Scientist: How does a small protein grip a helical surface where greasy and aromatic side chains lie among arginines? It has to cover the nonpolar groups while accommodating charges that prefer water. Our target is the RNA polymerase sigma factor 70 region 4 type 2 domain-containing protein from Berryella intestinalis, and the binder is a 67-residue minibinder.

The target sequence is: MAGRWAAEYFEGVRRAVRDLADARALLESGGEQWRPDGGRGSGPSDPTAAAAIRLAELKAKREEWAEAASQCEAAIGEGLAVIEGVRAFFSMLYGDNGSEYADVLDMLYVDRLTVKQAARIMRCSEFTVKSRRARAIRWLDAVGKARALDLAERSVLCADRGDGGGGCGDA

The starting binder is: SPLDNFRDSLFEIDIGGPKYSEAKKLVDKALEKLKKDLGDDSEESKEIIKKAAKAAGKMLSLIAESE

The predicted pose of the binder on its target:
Amino acid sequence: MAGRWAAEYFEGVRRAVRDLADARALLESGGEQWRPDGGRGSGPSDPTAAAAIRLAELKAKREEWAEAASQCEAAIGEGLAVIEGVRAFFSMLYGDNGSEYADVLDMLYVDRLTVKQAARIMRCSEFTVKSRRARAIRWLDAVGKARALDLAERSVLCADRGDGGGGCGDA
Amino acid sequence: SPLDNFRDSLFEIDIGGPKYSEAKKLVDKALEKLKKDLGDDSEESKEIIKKAAKAAGKMLSLIAESE
């Protein structure tokens, strides 16, 4: 729980964003860009048996690419939920200014922007971007992923009630 | 500012990982310091203290539920 995990976790999210695009490209091409491993030496000499082996290999590779894409999507989705836990906590403490702690994580790890780019968008110094990132990471390291995810879930439920509170207005 | 110091205190309490009873003691102490630093003799100071106490209560509730 109190170990230093969150920085590496978000580097993993950043990698998952990149890897998802790769897996989707391979799946959409039907494997046309992929070549079987060149290490096949003594394959069968029967053309029909060789074709069956190649088809089985392609099918197995497509299953691998689909699983990789699914894992990337899950990792990204969880990362976004953790970011929303950060938003909920820091907004509880700092009001609207607390959202900037989540925005920094989103920009650096999901949008994969540089610190300079994020600072420009947020209209603040690079030091401020680094400081907000560091505090968010420090909080996550201390409270753990499960606590952040629980807080994100609660934040959605509260927003639904608050936003729905006058609901039966006229058009 | 006294409010920023209070918010920083809440942050440090939460990352320290105390159980609810210890967190409550630390939060109450931080609130007393905020009241002392602001003074509660103006309507603006009273409003700030009320909002701070509400935020602290939400944090304590989350700590209690995570136990």

Colleague: The binder uses helix 1 to reach target residues including L93, Y94, R135 and R138, and helix 3 to reach target M92, L151 and R154. All structures and effects on binding here are computed predictions, not measurements. Each design is made from and compared with the parent, meaning the best design so far.

Scientist: What does K58R do in the binder's helix 3?

Colleague: It is predicted to be tolerated, with no real gain, so the parent stays. Lysine and arginine both rest against target M92, and both offer a long chain ending in a positive charge.

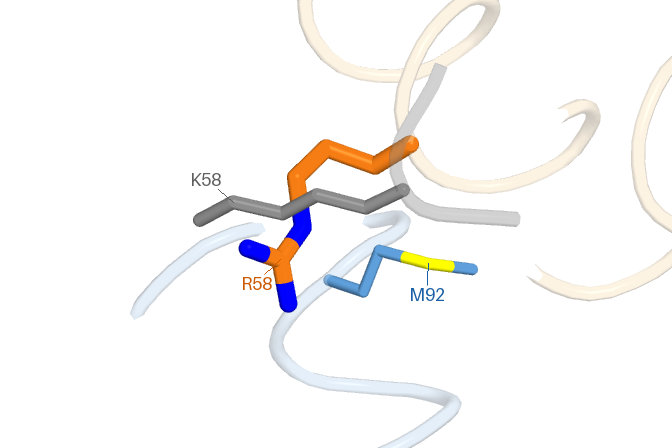
K58R is shown beside target M92, with the old side chain gray, the new one orange and the target's residues blue. Here and below, any dashes link polar atoms that lie close in one sampled model; the text counts only contacts that most of the models share.

Scientist: And R7W, in helix 1?

Colleague: That is predicted to weaken binding, and it is dropped. Binder R7 hydrogen-bonds to the backbone of target L93 and lies against L93 and Y94. The tryptophan design has no reliable placement, so it is only an inference that a rigid ring cannot reproduce that arrangement.

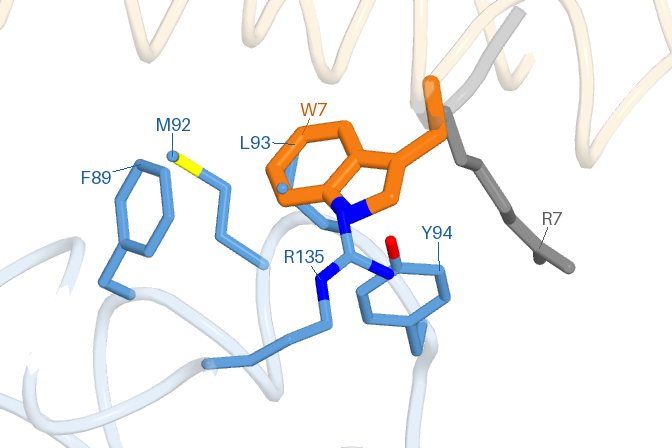
R7W is laid onto the parent's pose near target F89, M92, L93, Y94 and R135.

Scientist: What about R7Q?

Colleague: It scores level with the parent, which keeps R7. Glutamine gives up packing against target L93 but preserves the backbone hydrogen bond and the Y94 contact, while binder I15 gains contact with target R138. A positive charge therefore seems dispensable at position 7.

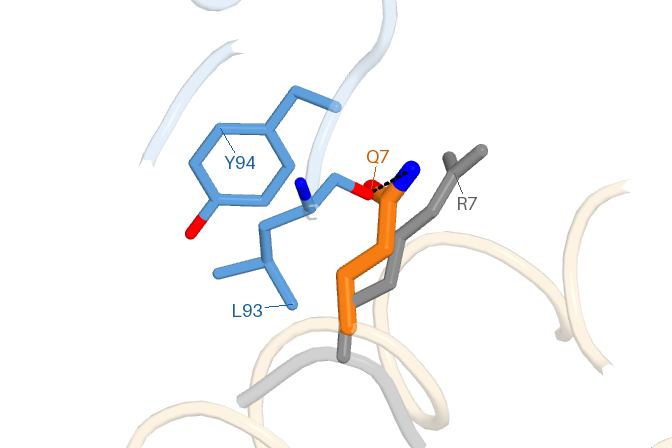
R7Q is shown with target L93 and Y94.

Scientist: How does E12L fare?

Colleague: It is predicted to be very damaging, so E12 stays. This helix 1 glutamate forms a salt bridge with target R138, which leucine cannot do. The design has no dependable pose, but losing the charge pair is a plausible cause.

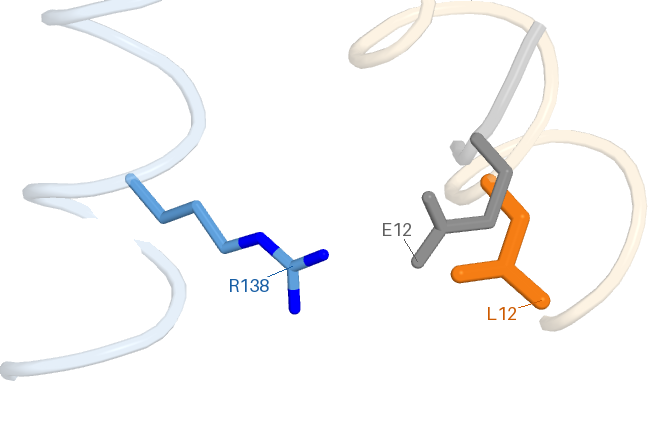
E12L is shown with target R138.

Scientist: What happens with D14A?

Colleague: It is predicted to boost binding greatly and becomes the parent. Binder D14, on helix 1, touches target F89, hydrogen-bonds to W139 and pairs with R147. Alanine keeps only the F89 contact. Elsewhere, binder I15 now meets target R138 and the backbone of binder L62 hydrogen-bonds to target R147, while binder F11 loses contact with target F89 and W139.

Perhaps stripping water from a carboxylate beside aromatic rings costs more than its polar bonds repay, or the smaller residue lets the helices settle differently. A salt bridge alone does not prove a residue is useful.

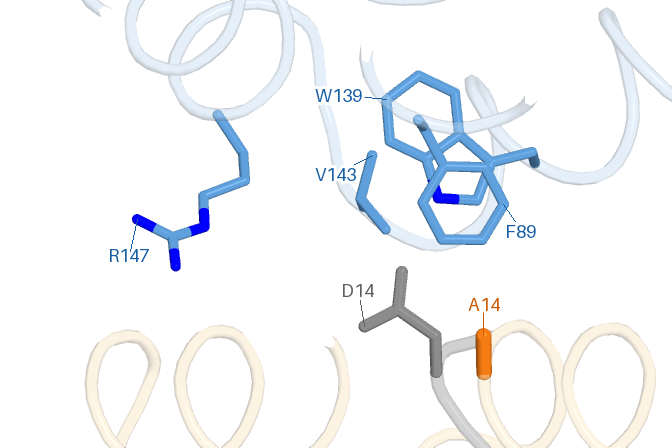
D14A is shown among target F89, W139, V143 and R147.

Scientist: What does I15Q do next door?

Colleague: This design scores far below the parent and is set aside. Binder I15 nestles against target R138, W139 and A142. With glutamine the binding pose is uncertain, though a polar amide may be a poor match for the nonpolar surfaces that isoleucine covers.

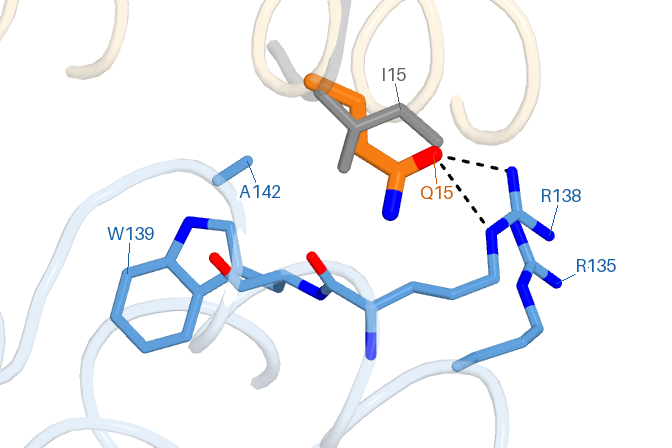
I15Q is shown with target R135, R138, W139 and A142.

Scientist: And R7Y+L62P+E65N together?

Colleague: The combination is predicted to diminish binding sharply and is not kept. In the parent, binder R7 holds the target L93 backbone, binder L62 lies against target M92 and L151, and binder E65 pairs with target R154. The new contacts cannot be assigned with confidence. Proline may distort helix 3, and the other substitutions remove charges, but none can be singled out.

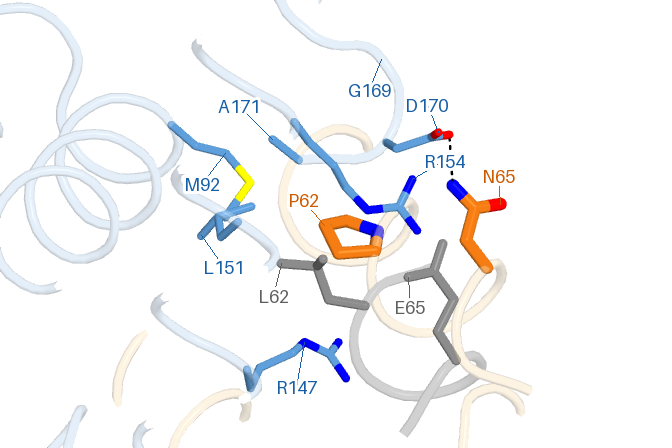
L62P and E65N are shown with nearby target residues including M92, R147, L151 and R154.

Scientist: What about E12I+K58I+L62I?

Colleague: It is predicted to be very harmful, leaving the parent in place. Binder I12 loses the salt bridge to target R138, and binder F11 also loses contact with that arginine. On helix 3, I58 still touches target M92, whereas I62 keeps target L151 but loses M92. The missing charge pair echoes E12L, although this design cannot apportion the damage.

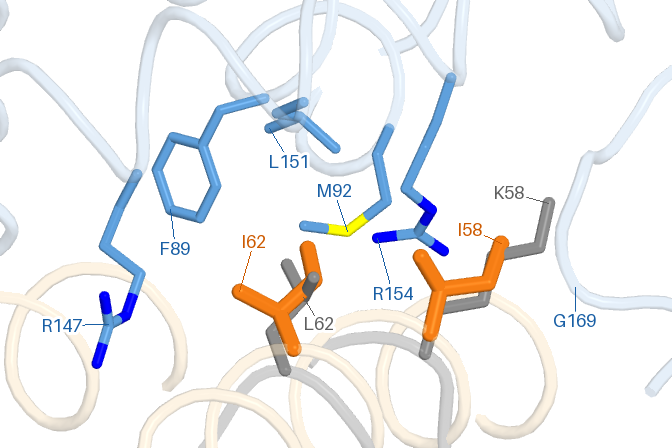
L62I and K58I are shown with target residues including F89, M92, R147 and L151.

Scientist: How does E12K compare on its own?

Colleague: It scores far below the parent and is discarded. Lysine makes no lasting target contact and puts a positive charge where glutamate pairs with target R138. Taken with E12L, this suggests that the position needs a negative charge.

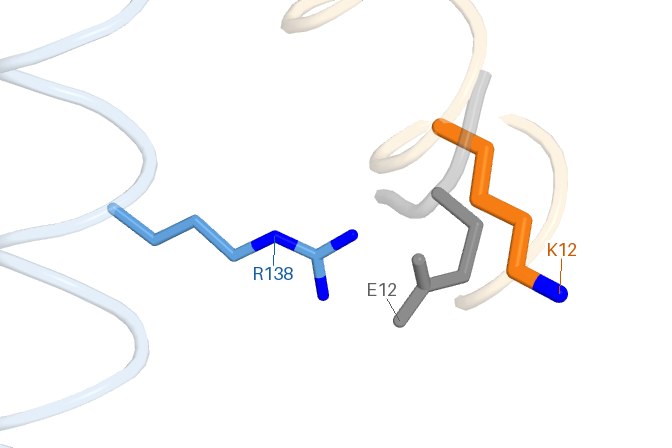
E12K is shown beside target R138.

Scientist: What does R7M do?

Colleague: Methionine is predicted to diminish binding, so arginine remains. It still lies against target Y94, but both the packing and the hydrogen bond with target L93 disappear. Binder D8 also loses its hydrogen bond to target Y94. A flexible nonpolar chain apparently cannot sustain this polar network.

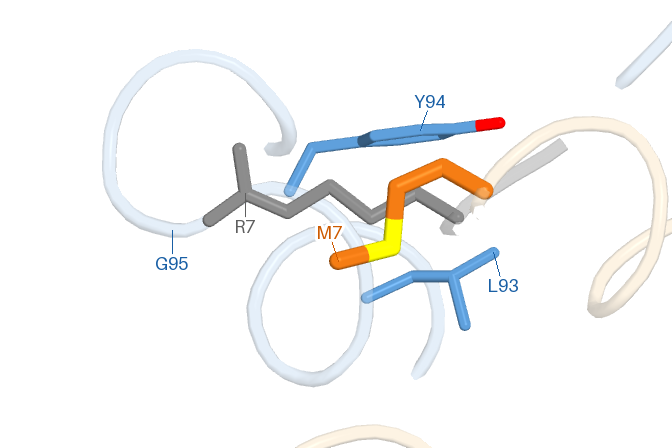
R7M is shown with target L93, Y94 and G95.

Scientist: And E65D, near the end of helix 3?

Colleague: It is predicted to be harmless, without displacing the parent. Aspartate keeps the salt bridge to target R154 and avoids glutamate's close approach to the like charge of target D150. That relief brings no evident benefit, and either acid seems to serve.

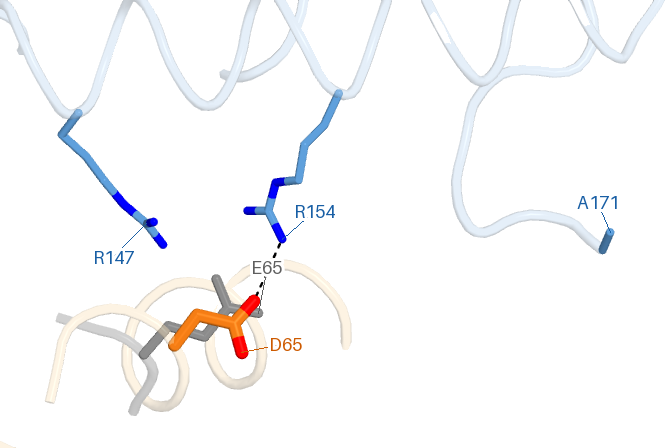
E65D is shown with target R147, R154 and A171.

Scientist: What comes of S61A?

Colleague: Predicted binding is essentially unchanged, and the parent keeps serine. Binder S61, on helix 3, has no persistent target contact, and alanine only grazes target D170. The hydroxyl appears to contribute little.

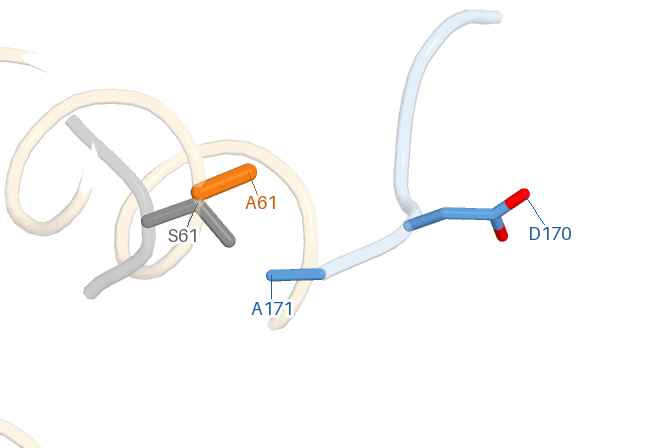
S61A is shown near target D170 and A171.

Scientist: How about L10R?

Colleague: That substitution is predicted to weaken binding severely and is rejected. Binder L10, on helix 1, makes a hydrophobic contact with target L93. The arginine design cannot be placed reliably, but a bulky charged group would plausibly be costly against that nonpolar patch.

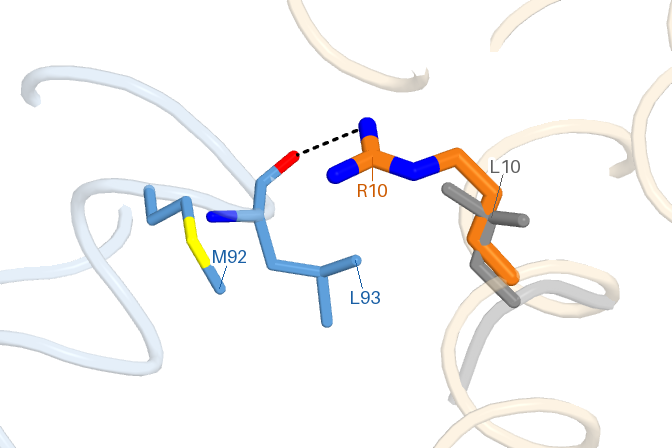
L10R is shown with target M92 and L93.

Scientist: What happens with D8L+M59R+E65S?

Colleague: The design scores far below the parent, which stands. Binder D8 ordinarily hydrogen-bonds to target Y94 and pairs with R135, binder M59 brushes target M92, and binder E65 pairs with target R154. The substitutions remove both acids and put a charge near nonpolar surface. Any of these could matter, and no trustworthy pose is available to help distinguish them.

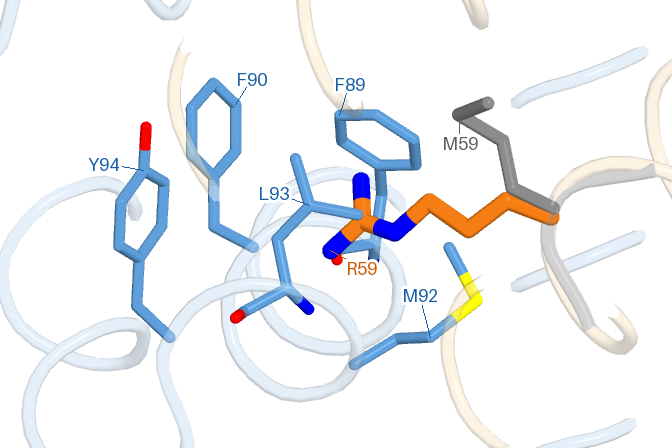
M59R is laid onto the parent's pose beside target F89, F90, M92, L93 and Y94.

Scientist: And K58D?

Colleague: It is predicted to strengthen binding and joins D14A in the new parent. Aspartate touches target M92 just as lysine does, so the contacts do not explain the gain. A negative charge may suit this arginine-rich site at longer range, which would also fit the neutral result for K58R.

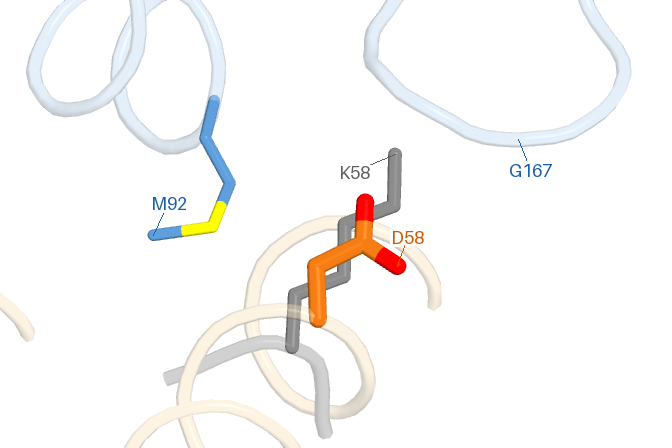
K58D is shown with target M92 and G167.

Scientist: What does D58V+E65W+S66Q do?

Colleague: It is predicted to be very damaging and is not carried forward. On helix 3, V58 still meets target M92, and W65 lies against target D150 and R154 in place of the salt bridge. Binder S66 only skims target R147, whereas Q66 packs against it and hydrogen-bonds to its backbone. Binder F11 gains contact with target L93, but binder L62 loses its backbone bond to target R147. The added contacts may fail to repay the loss of the acids, though the individual effects are unresolved.

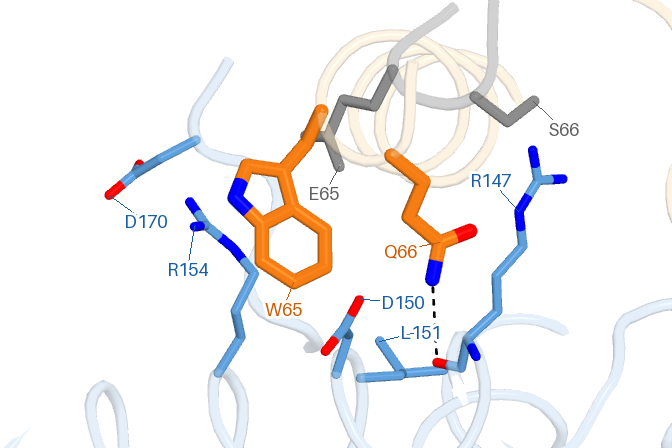
E65W and S66Q are shown with target R147, D150, L151, R154 and D170.

Scientist: How does R7K fare?

Colleague: Lysine is predicted to be harmful, so R7 is retained. It keeps the charge and the contact with target Y94, but loses the packing and backbone bond at target L93, which binder F11 now touches. Since glutamine keeps that bond and is tolerated, while methionine and lysine lose it, the hydrogen bond seems to matter more than charge.

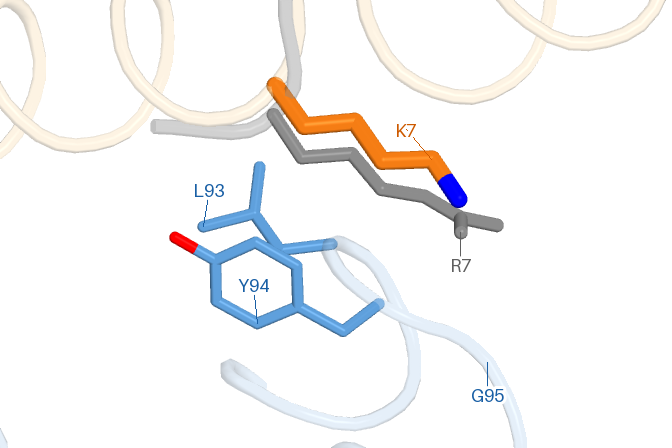
R7K is shown with target L93, Y94 and G95.

Scientist: What about S9T+I15V+K50R?

Colleague: Together they are predicted to be advantageous, and this design becomes the parent. Binder positions 9, on helix 1, and 50, on helix 3, have no stable target contact before or after. The smaller V15 stays against target R138 but no longer reaches W139 or A142. These contacts do not account for the gain, and no single substitution can take the credit.

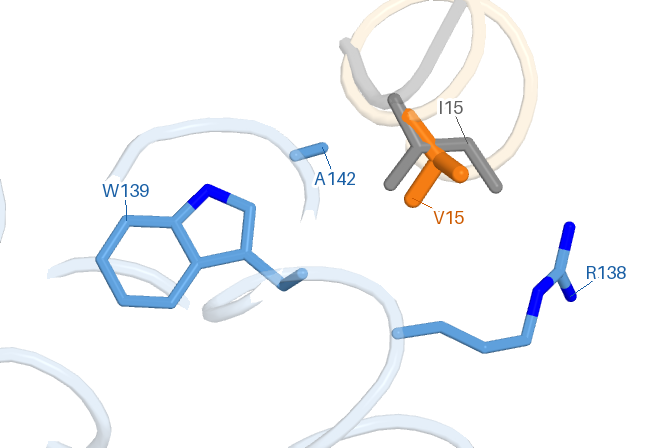
I15V is shown with target R138, W139 and A142.

Scientist: Which design is best overall?

Colleague: The one carrying S9T+D14A+I15V+K50R+K58D. It scores far above the starting binder, and its interface is predicted with confidence.

Its sequence is: SPLDNFRDTLFEIAVGGPKYSEAKKLVDKALEKLKKDLGDDSEESKEIIRKAAKAAGDMLSLIAESE

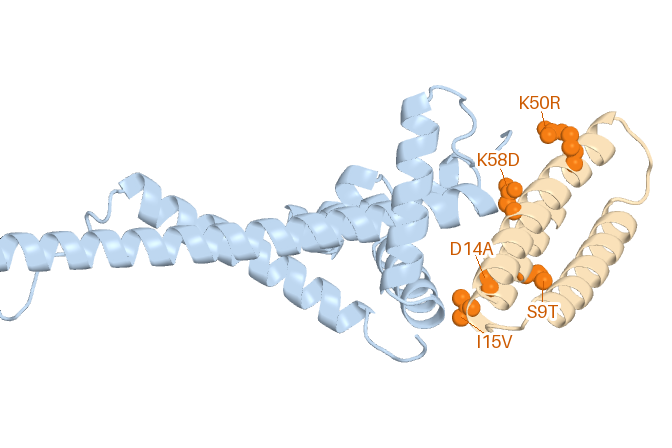
The whole final complex is shown with the target pale blue, the binder pale orange and the side chains that differ from the start as orange spheres.

Scientist: So what does this target want from a binder?

Colleague: The predictions favor nonpolar contacts flanked by acids facing the target's arginines. On binder helix 1, that means arginine or glutamine at 7 to hydrogen-bond to the target L93 backbone, leucine at 10 against L93, and glutamate at 12 for target R138. They favor a small alanine at 14 beside target F89 and a branched nonpolar residue at 15. Binder D8 engages target Y94 and R135, and binder F11 lies against target F90, R135 and R138, though neither position is varied alone.

On helix 3, they favor aspartate over a basic residue at 58 and accept either acid at 65 for target R154. The best design also keeps M59 against target L93 and L62 against target M92 and L151, but these are changed only in combinations. The predictions argue against losing the acid at 12, restoring it at 14, putting arginine at 10 or glutamine at 15, and choosing a side chain at 7 that gives up the backbone hydrogen bond.